Side-chain replacements in a minibinder against inositol-1-monophosphatase

The target is a bacterial inositol-1-monophosphatase, possibly a single domain of the enzyme. The site is a mostly helical surface near the start of the chain, where nonpolar and aromatic side chains lie among charged and polar ones.

Target sequence: MPITLETLEKIVRAAGSVAMTYFNDLDQLAINKKSARDLVTDADVAVENYLKQALHEHSPEYGFWGEESGKTANQTSRWIVDPIDGTHSFSKGQYFWGVSVALEIDGELLLGAVYGPALDDYYCAEKGKGAFKNGKPIRVSDETSLATSMVSTGFACLRQYLEDNNLARFGRIAQATTGQRRLGSAALDLCTVADGQVDAFWEQELNLYDVAAGALIAMEAGGTVTDFKGNPGVFPKQILATNGKILDQILPLM

Starting binder, a helical protein of 88 residues: EIEKLKKEIEKLKKEIKELGESGIPAVKEVFKKHGDKGLSSNVDAAMLVADVEIKLFELGDKDEDAKKMLDLLNSYMRTRRLLKKAEE

Co-folded model of the target and the binder:
Amino acid sequence: MPITLETLEKIVRAAGSVAMTYFNDLDQLAINKKSARDLVTDADVAVENYLKQALHEHSPEYGFWGEESGKTANQTSRWIVDPIDGTHSFSKGQYFWGVSVALEIDGELLLGAVYGPALDDYYCAEKGKGAFKNGKPIRVSDETSLATSMVSTGFACLRQYLEDNNLARFGRIAQATTGQRRLGSAALDLCTVADGQVDAFWEQELNLYDVAAGALIAMEAGGTVTDFKGNPGVFPKQILATNGKILDQILPLM
Amino acid sequence: EIEKLKKEIEKLKKEIKELGESGIPAVKEVFKKHGDKGLSSNVDAAMLVADVEIKLFELGDKDEDAKKMLDLLNSYMRTRRLLKKAEE
């Protein structure tokens, strides 16, 4: 039985409800940094365990790659899961975090869902069938000028002390754009490109489970996903998603 | 108070079982799928929460027994987390 977007939505929304049982307890249980991190860790494990079981029940033939449990032996056809993307935002009680679930078959992304349960924002896509937010079709923005664009990024790379750490890149792009955001969840950032809320998102040094679902959703909404040199594809170590119309303007600044 | 939390956990388990065994068909179906295992740990209880949420979604957020089951399960899981914290 092939899993449908409707079935995937039920599963991913239920996973979000599991996360919310932990999120709603933050003010009672997270009285210091250690207890907040323990609560987030427990939430990650609970959400991943639910997703692993539920996805296996509907599609036992696919592998599973989760942030907590690692990859399975079935490498070409698999679920790719980030149980809670944006754990720092989660731990602070902020709303911009999400559950990310993608299906890759023979190296090709076919299904993607990202759910921000604190926001109640459910994004999904099936390859070739467009992108949706809460059941309504969405598309990237019509912005044609980088100078008037809103962009978002993240700084996961700073903890790695790399020569290229996004600071110079951010500086160049910030001077060329009207608005900049550091929202805290790459999965949801990609969905905001898909929904036209920002005109481009980039980040470096991510993992595939952070971006697989959001990248498919952005592409199905008419966006472009490339590396920092403009090569088409999903490259978690250098990902750039745009509305397509500003791509040639932002690439020289990458 | 560790002993107060343990007592509340047992009260909540009893209430959850009563609703799961004598509630309306939607709640009974979910509880039957999980049985007593659904109350063995917070991981198992999270699975039961997820299935109750699926039923609420299918029913258009209308079923009062499903809502009550979620409330009981959330309280159960919270109380178990408080107990774990208190025993540290």
């Amino acid at each position: 039985m092939p899993i449908t977007l409707e079935t995937l939505e039920k599963i991913v929304r239920a996973a979000g409800s599991v996360a919310m049982t932990y999120f709603n307890d933050l003010d009672q249980l997270a009285i210091n940094k250690k207890s907040a991190r323990d609560l987030v860790t427990d939430a990650d494990v609970a959400v991943e365990n639910y997703l692993k079981q539920a996805l296996h029940e509907h599609s036992p033939e696919y592998g599973f790659w989760g942030e907590e449990s690692g990859k399975t032996a079935n490498q070409t056809s698999r679920w790719i899961v980030d149980p809670i993307d944006g754990t720092h935002s989660f731990s602070k009680g902020q709303y911009f975090w999400g559950v990310s679930v993608a299906l890759e078959i023979d190296g090709e992304l076919l299904l993607g869902a990202v759910y921000g349960p604190a926001l109640d924002d459910y994004y999904c896509a099936e390859k070739g069938k467009g992108a949706f937010k809460n059941g309504k079709p969405i598309r990237v923005s019509d912005e044609t000028s980088l100078a008037t664009s809103m962009v978002s990024t993240g700084f996961a790379c700073l903890r790695q002390y790399l020569e290229d750490n996004n600071l110079a890149r951010f500086g160049r792009i910030a001077q060329a754009t009207t608005g900049q955001r550091r929202l805290g969840s790459a999965a949801l950032d990609l969905c905001t490109v898909a929904d036209g809320q920002v005109d481009a998102f980039w980040e470096q040094e991510l993992n595939l489970y952070d971006v697989a679902a959001g990248a498919l959703i952005a592409m199905e909404a008419g966006g472009t996903v490339t590396d920092f040199k403009g090569n088409p594809g999903v490259f978690p170590k250098q990902i750039l998603a745009t509305n397509g119309k500003i791509l040639d303007q932002i690439l020289p600044l990458m | 108070e560790i002993e107060k939390l343990k007592k509340e956990i047992e009260k909540l388990k009893k209430e959850i079982k009563e609703l799961g065994e004598s509630g309306i068909p939607a709640v009974k179906e979910v509880f039957k799928k999980h049985g007593d295992k659904g109350l063995s740990s917070n991981v198992d209880a999270a699975m039961l929460v997820a299935d109750v949420e699926i039923k609420l979604f299918e029913l258009g957020d209308k079923d009062e027994d499903a809502k009550k089951m979620l409330d009981l399960l959330n309280s159960y899981m919270r109380t178990r987390r408080l107990l774990k914290k208190a025993e540290e």

All structures and outcomes here are predictions from a model, and none has been checked by experiment. Each candidate is made from the best design so far and compared with it. At first that is the starting design, which the model cannot place on the target with confidence.

1. K33Y in binder helix 2, together with A50Y in helix 4, is predicted to be damaging. Aromatic rings replace a flexible, charged side chain and a very small one. Neither design has a reliable placement, so contacts cannot explain the loss, and both replacements are dropped.

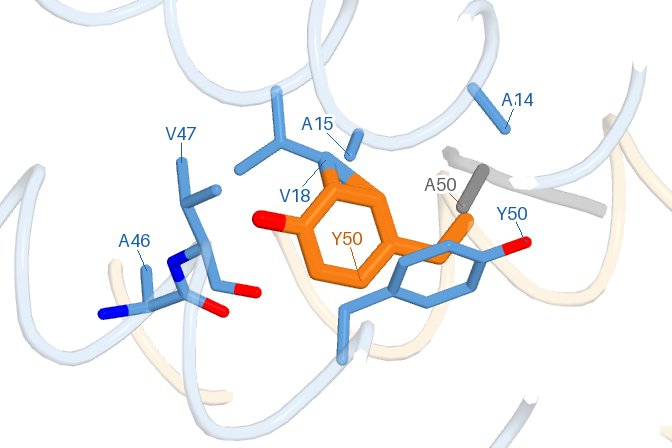
A50Y with target Ala14, Val18 and Tyr50; in the close-ups the old side chain is gray, the new one orange and target residues blue. Each close-up shows one of several predicted models, with close polar atoms joined by dashes; a bond that most other predictions lack is treated as absent in the text.

2. K33H with M47W comes out behind the starting design in the prediction. Helix 2 trades a lysine for a mostly neutral histidine, and helix 4 trades a pliable methionine for a bulky tryptophan. The binding geometry remains uncertain, and the two effects cannot be separated.

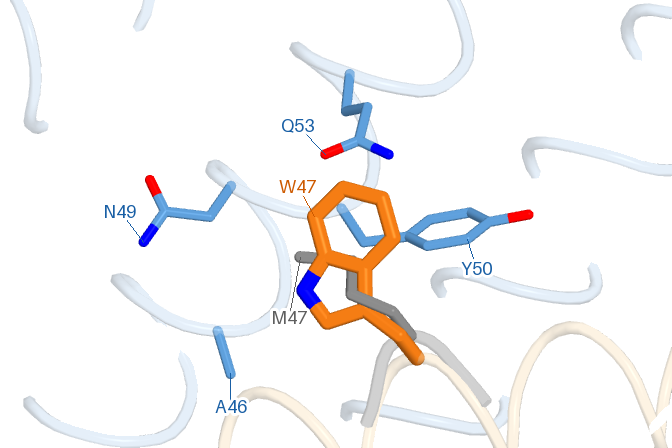
M47W with target Ala46, Asn49, Tyr50 and Gln53.

3. With A50K and E58Q, predicted affinity decreases. Both replacements make binder helix 4 more positive, but there are no dependable contacts to show whether charge or size is responsible.

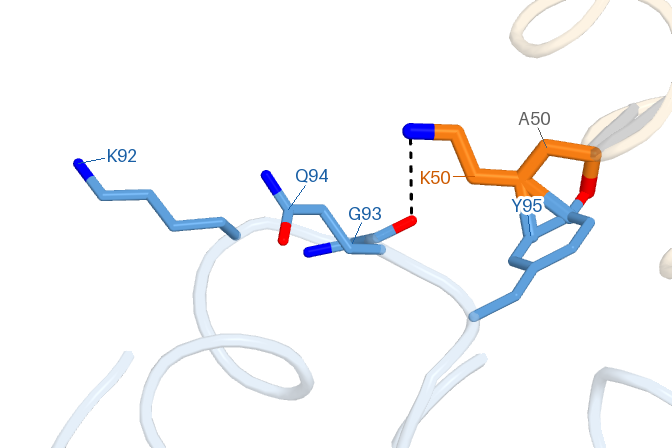
A50K with target Lys92, Gln94 and Tyr95, with the old binder laid onto the new pose.

4. R81Y, in binder helix 5, makes the candidate less likely to bind, by the model. A long, positively charged side chain gives way to a neutral ring. The loss belongs to this one replacement, although the complex is too uncertain to reveal a cause.

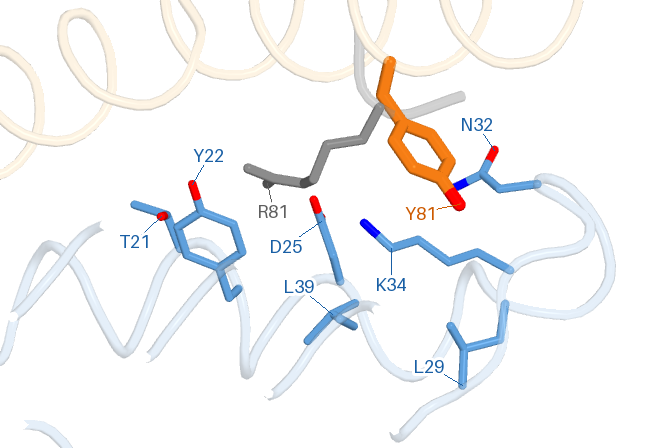
R81Y with target Thr21, Tyr22, Asp25 and Leu29.

5. F57Q lowers predicted affinity. It exchanges an aromatic ring on binder helix 4 for a polar amide. Losing nonpolar surface may be the cost, but no trustworthy contacts are available to confirm this.

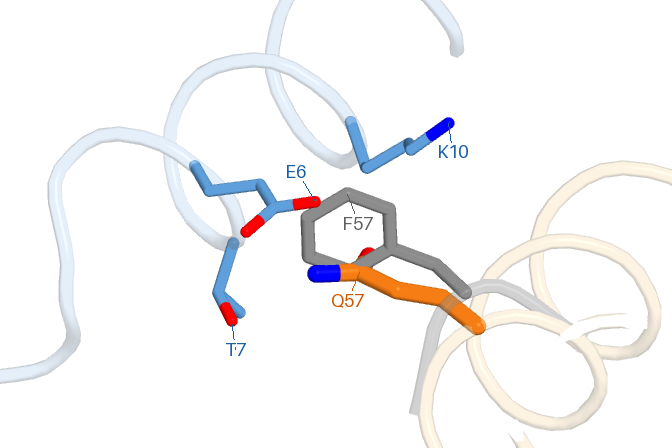
F57Q with target Glu6, Thr7 and Lys10, with the old binder laid onto the new pose.

6. E58Y in helix 4 and N74H in helix 5 are together predicted to be damaging. Both put rings in place of polar binder side chains, and the first also removes a negative charge. The placement is still unresolved, leaving the result unexplained, and the starting design remains the best design so far.

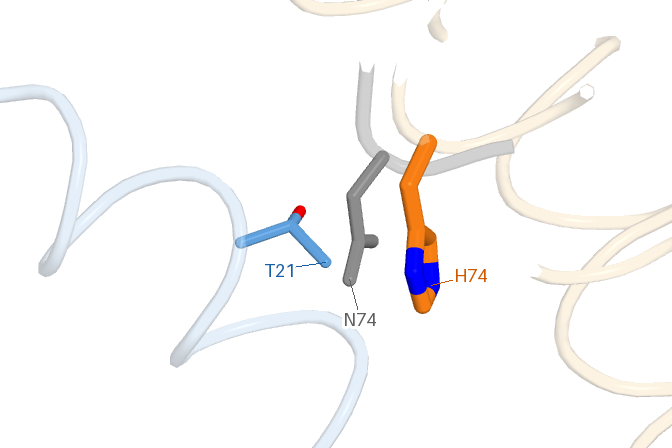
N74H with target Thr21.

7. I54F, in helix 4, comes out far ahead in the prediction. The binder now takes a well-defined position, with its Phe54 resting against target Lys10, Ile11 and His58. The broad, flat ring probably covers this patch, including the hydrocarbon stem of the lysine, better than a branched isoleucine can. As the only replacement, I54F earns the credit and is carried forward.

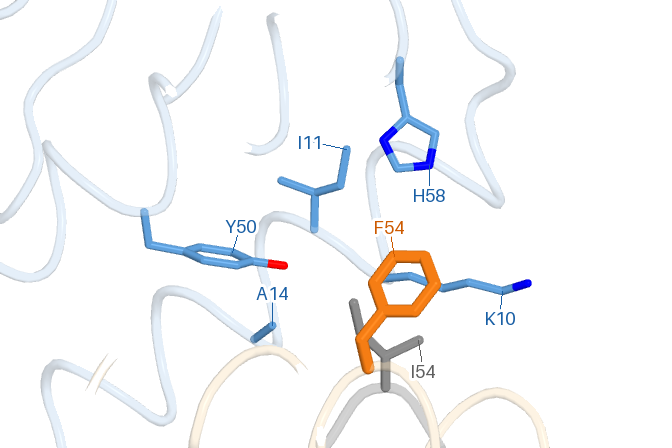
I54F with target Lys10, Ile11, Ala14, Tyr50 and His58.

8. With F57V and K85E, predicted affinity is lower than for the I54F design. Binder Phe57 lies against target Glu9, Lys10 and Arg13, whereas the shorter valine reaches only Lys10. On helix 5, binder Lys85 touches target Ile31, while Glu85 instead forms a hydrogen bond to target Ser35. Binder Arg78 also gains contact with target Gln28. The lost packing may outweigh these additions, though either replacement could be responsible, and neither is kept.

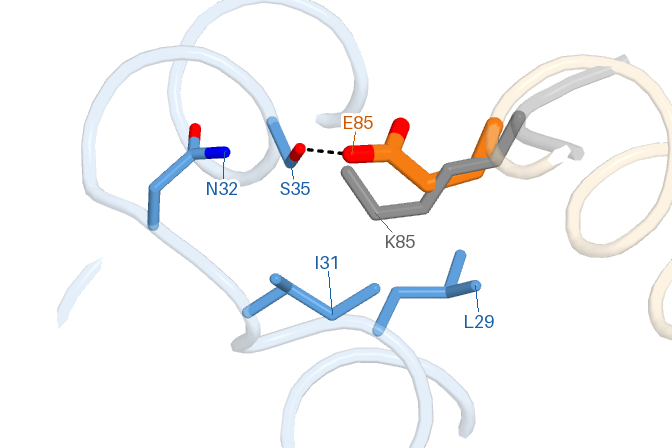
K85E with target Leu29, Ile31, Asn32 and Ser35.

9. R81K is predicted to be severely damaging. In the best design so far, binder Arg81 forms a salt bridge with target Asp25, hydrogen-bonds to the side chain and backbone of target Thr21, and lies against target Tyr22 and Leu29. With lysine, the model no longer places the binder reliably. Since the charge is unchanged, the position appears to need arginine's flat guanidinium group, which can donate several hydrogen bonds at once. The earlier loss with tyrosine fits this reading.

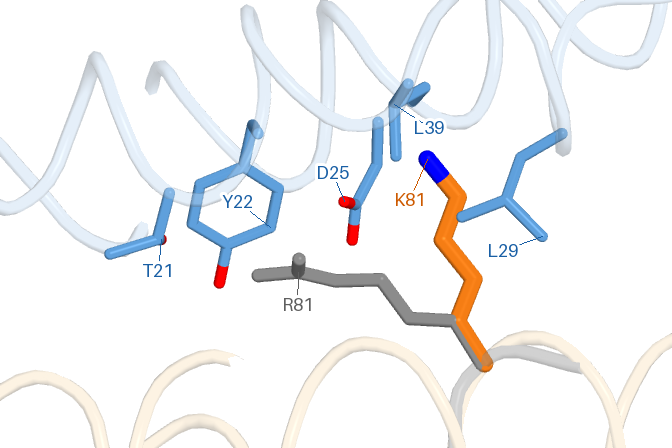
R81K with target Thr21, Tyr22, Asp25 and Leu29, with the variant laid onto the earlier design's pose.

10. A50I with F57H leaves the candidate far less likely to bind, by the model. Beforehand, binder Ala50 sits against target Ala14 and Tyr50, and binder Phe57 spans target Glu9, Lys10 and Arg13. Afterwards, no dependable arrangement remains. Isoleucine may crowd a close approach between helices, and histidine offers a smaller, more polar ring, but their shares of the loss are unknown.

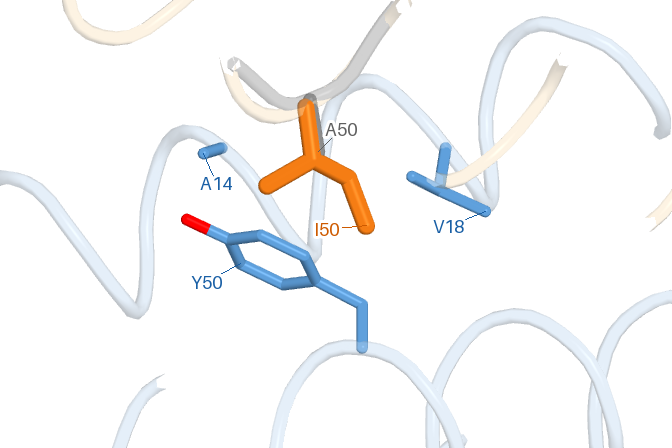
A50I with target Ala14, Val18 and Tyr50, with the variant laid onto the earlier design's pose.

11. With A50G and F57Y, predicted affinity increases greatly. Binder Gly50 gives up the alanine's packing against target Ala14 and Tyr50, and its backbone forms a hydrogen bond to that tyrosine. Binder Tyr57 keeps the ring's contacts with target Glu9, Lys10 and Arg13 and adds a hydrogen bond to Glu9. The gain comes despite binder Asp51 now lying near the like charge of target Glu57. A plausible reading is that position 50 favors minimal bulk and position 57 a six-membered aromatic ring, which fits the earlier candidates at both. Neither replacement is tested alone, and both are carried forward.

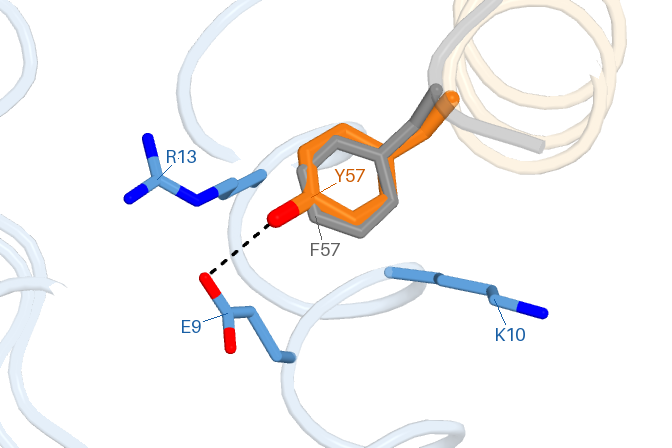
F57Y with target Glu9, Lys10 and Arg13.

12. E58D is predicted to be tolerated, leaving the candidate about level with the best design so far. Either acid on binder helix 4 touches target Lys10 and forms a salt bridge with it, which may explain the similarity. The aspartate also lies near the negative charge of target Glu6, while binder Val49 gains contact with target Thr21. Glutamate is retained.

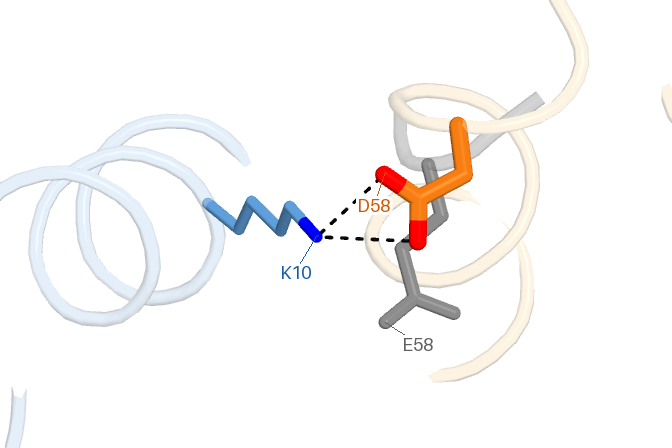
E58D with target Lys10.

13. A46E in helix 4 with R78I in helix 5 comes out far behind in the prediction. Binder Ala46 only grazes target Val18, Tyr22 and Ala46, whereas the glutamate presses against Tyr22 and hydrogen-bonds to it. Binder Ile78 keeps contact with target Asp25 and adds target Gln28, but loses the arginine's salt bridge to Asp25. Binder Met77 also shifts from target Tyr22 to Thr21. The cost could come from placing a charge in largely nonpolar surroundings, from breaking the ion pair, or from both.

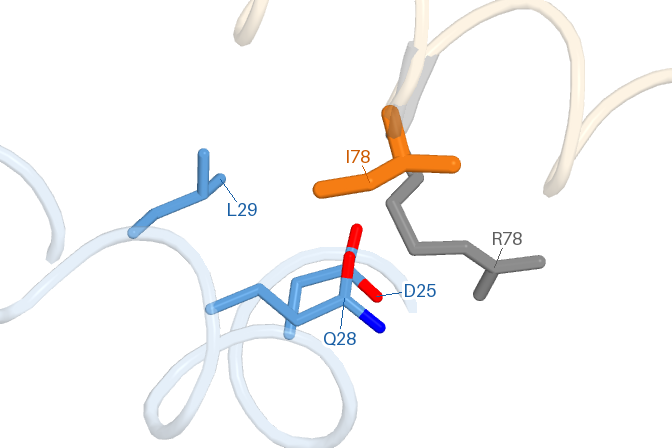
R78I with target Asp25, Gln28 and Leu29.

14. I24S with V43Q is predicted to be advantageous. Binder position 24 lies in a loop and makes no lasting target contact as either residue. On helix 4, binder Val43 only brushes target Asn49, while the longer Gln43 hydrogen-bonds to the backbone of target Asp42 and Ala46 and rests against target Val45 and Ala46. These contacts offer a plausible explanation, but the effects of the two replacements are not separated. Both are carried forward.

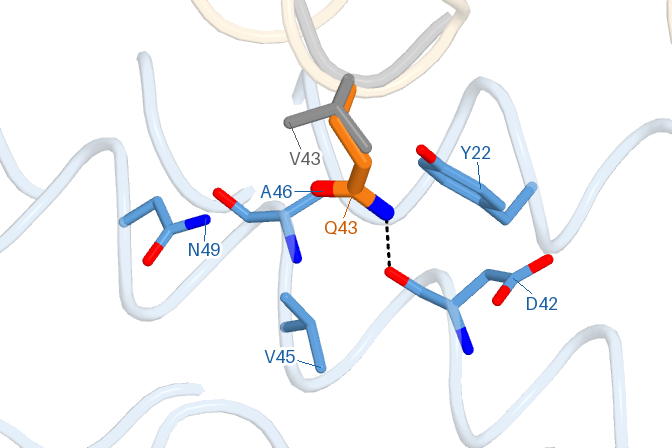
V43Q with target Asp42, Val45, Ala46 and Asn49.

15. E58D, now made in the design carrying Ser24 and Gln43, leaves predicted affinity essentially unchanged. Here binder Glu58 touches target Lys10 without a salt bridge. Asp58 keeps the contact and forms the bridge, but also approaches target Glu6, so attraction and repulsion may roughly cancel. The replacement is not kept.

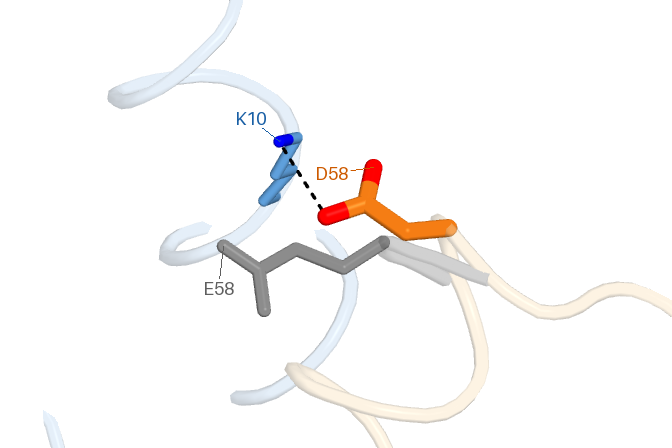
E58D with target Lys10.

16. E53M, in helix 4, comes out about even in the prediction. Binder Glu53 lies against target Ala14 and Ser17 and hydrogen-bonds to the serine. Methionine preserves the packing but loses that bond, and the bond between binder Tyr57 and target Glu9 also disappears. These hydrogen bonds may contribute little, or the more nonpolar side chain may make up for them. Glutamate stays.

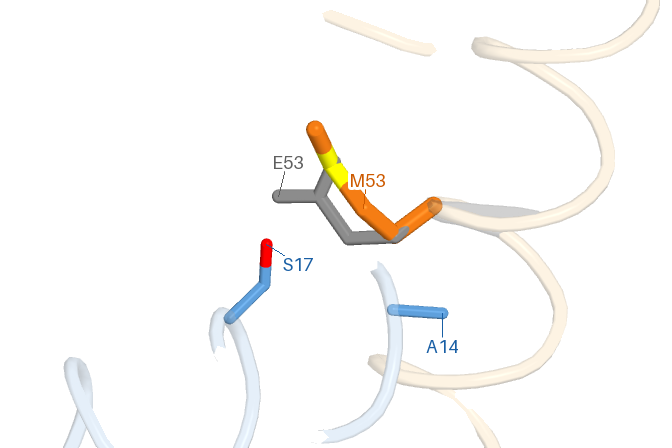
E53M with target Ala14 and Ser17.

The best design overall is candidate 14, which carries I24S, V43Q, A50G, I54F and F57Y. It comes out far ahead of the starting design in the prediction, and its interface is modelled with confidence.

Final sequence: EIEKLKKEIEKLKKEIKELGESGSPAVKEVFKKHGDKGLSSNQDAAMLVGDVEFKLYELGDKDEDAKKMLDLLNSYMRTRRLLKKAEE

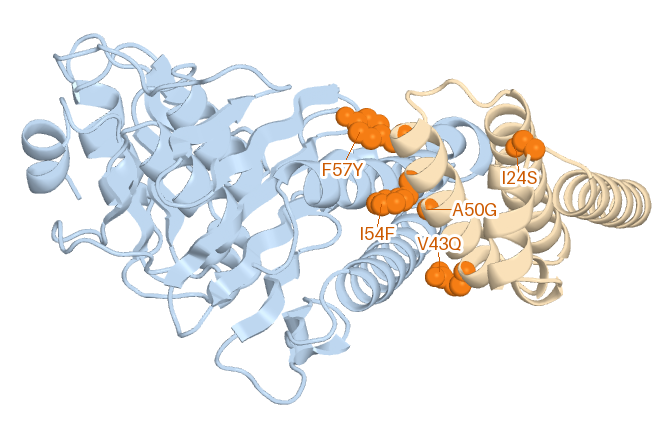
The whole final complex, with the target in pale blue, the binder in pale orange and the side chains that differ from the start as orange spheres.

The predictions favor an interface carried by binder helices 4 and 5. On helix 4, the clearest preference is for phenylalanine at position 54, against target Lys10, Ile11 and His58. Paired replacements also support tyrosine at 57 across target Glu9, Lys10 and Arg13, glycine at 50 beside target Tyr50, and glutamine at 43 reaching the target backbone. Binder position 58 accepts either acid next to target Lys10, and position 53 accepts glutamate or methionine.

On helix 5, the predictions favor arginine at position 81, where it combines a salt bridge to target Asp25 with hydrogen bonding and packing. Binder Arg78 pairs with the same aspartate, and binder Lys85 contacts target Gln28 and Ile31. Elsewhere, binder Lys33 pairs with target Glu57, and binder Met47 lies against target Asn49, Tyr50 and Gln53. These last four binder residues appear worth keeping, although each is replaced only alongside another change.

By the model, the changes to avoid are replacing binder Arg81, even with lysine, and putting a smaller side chain in place of the six-membered ring at 57. Bulk at binder position 50 and an acid at 46 also look unfavorable, on the less direct evidence of paired replacements.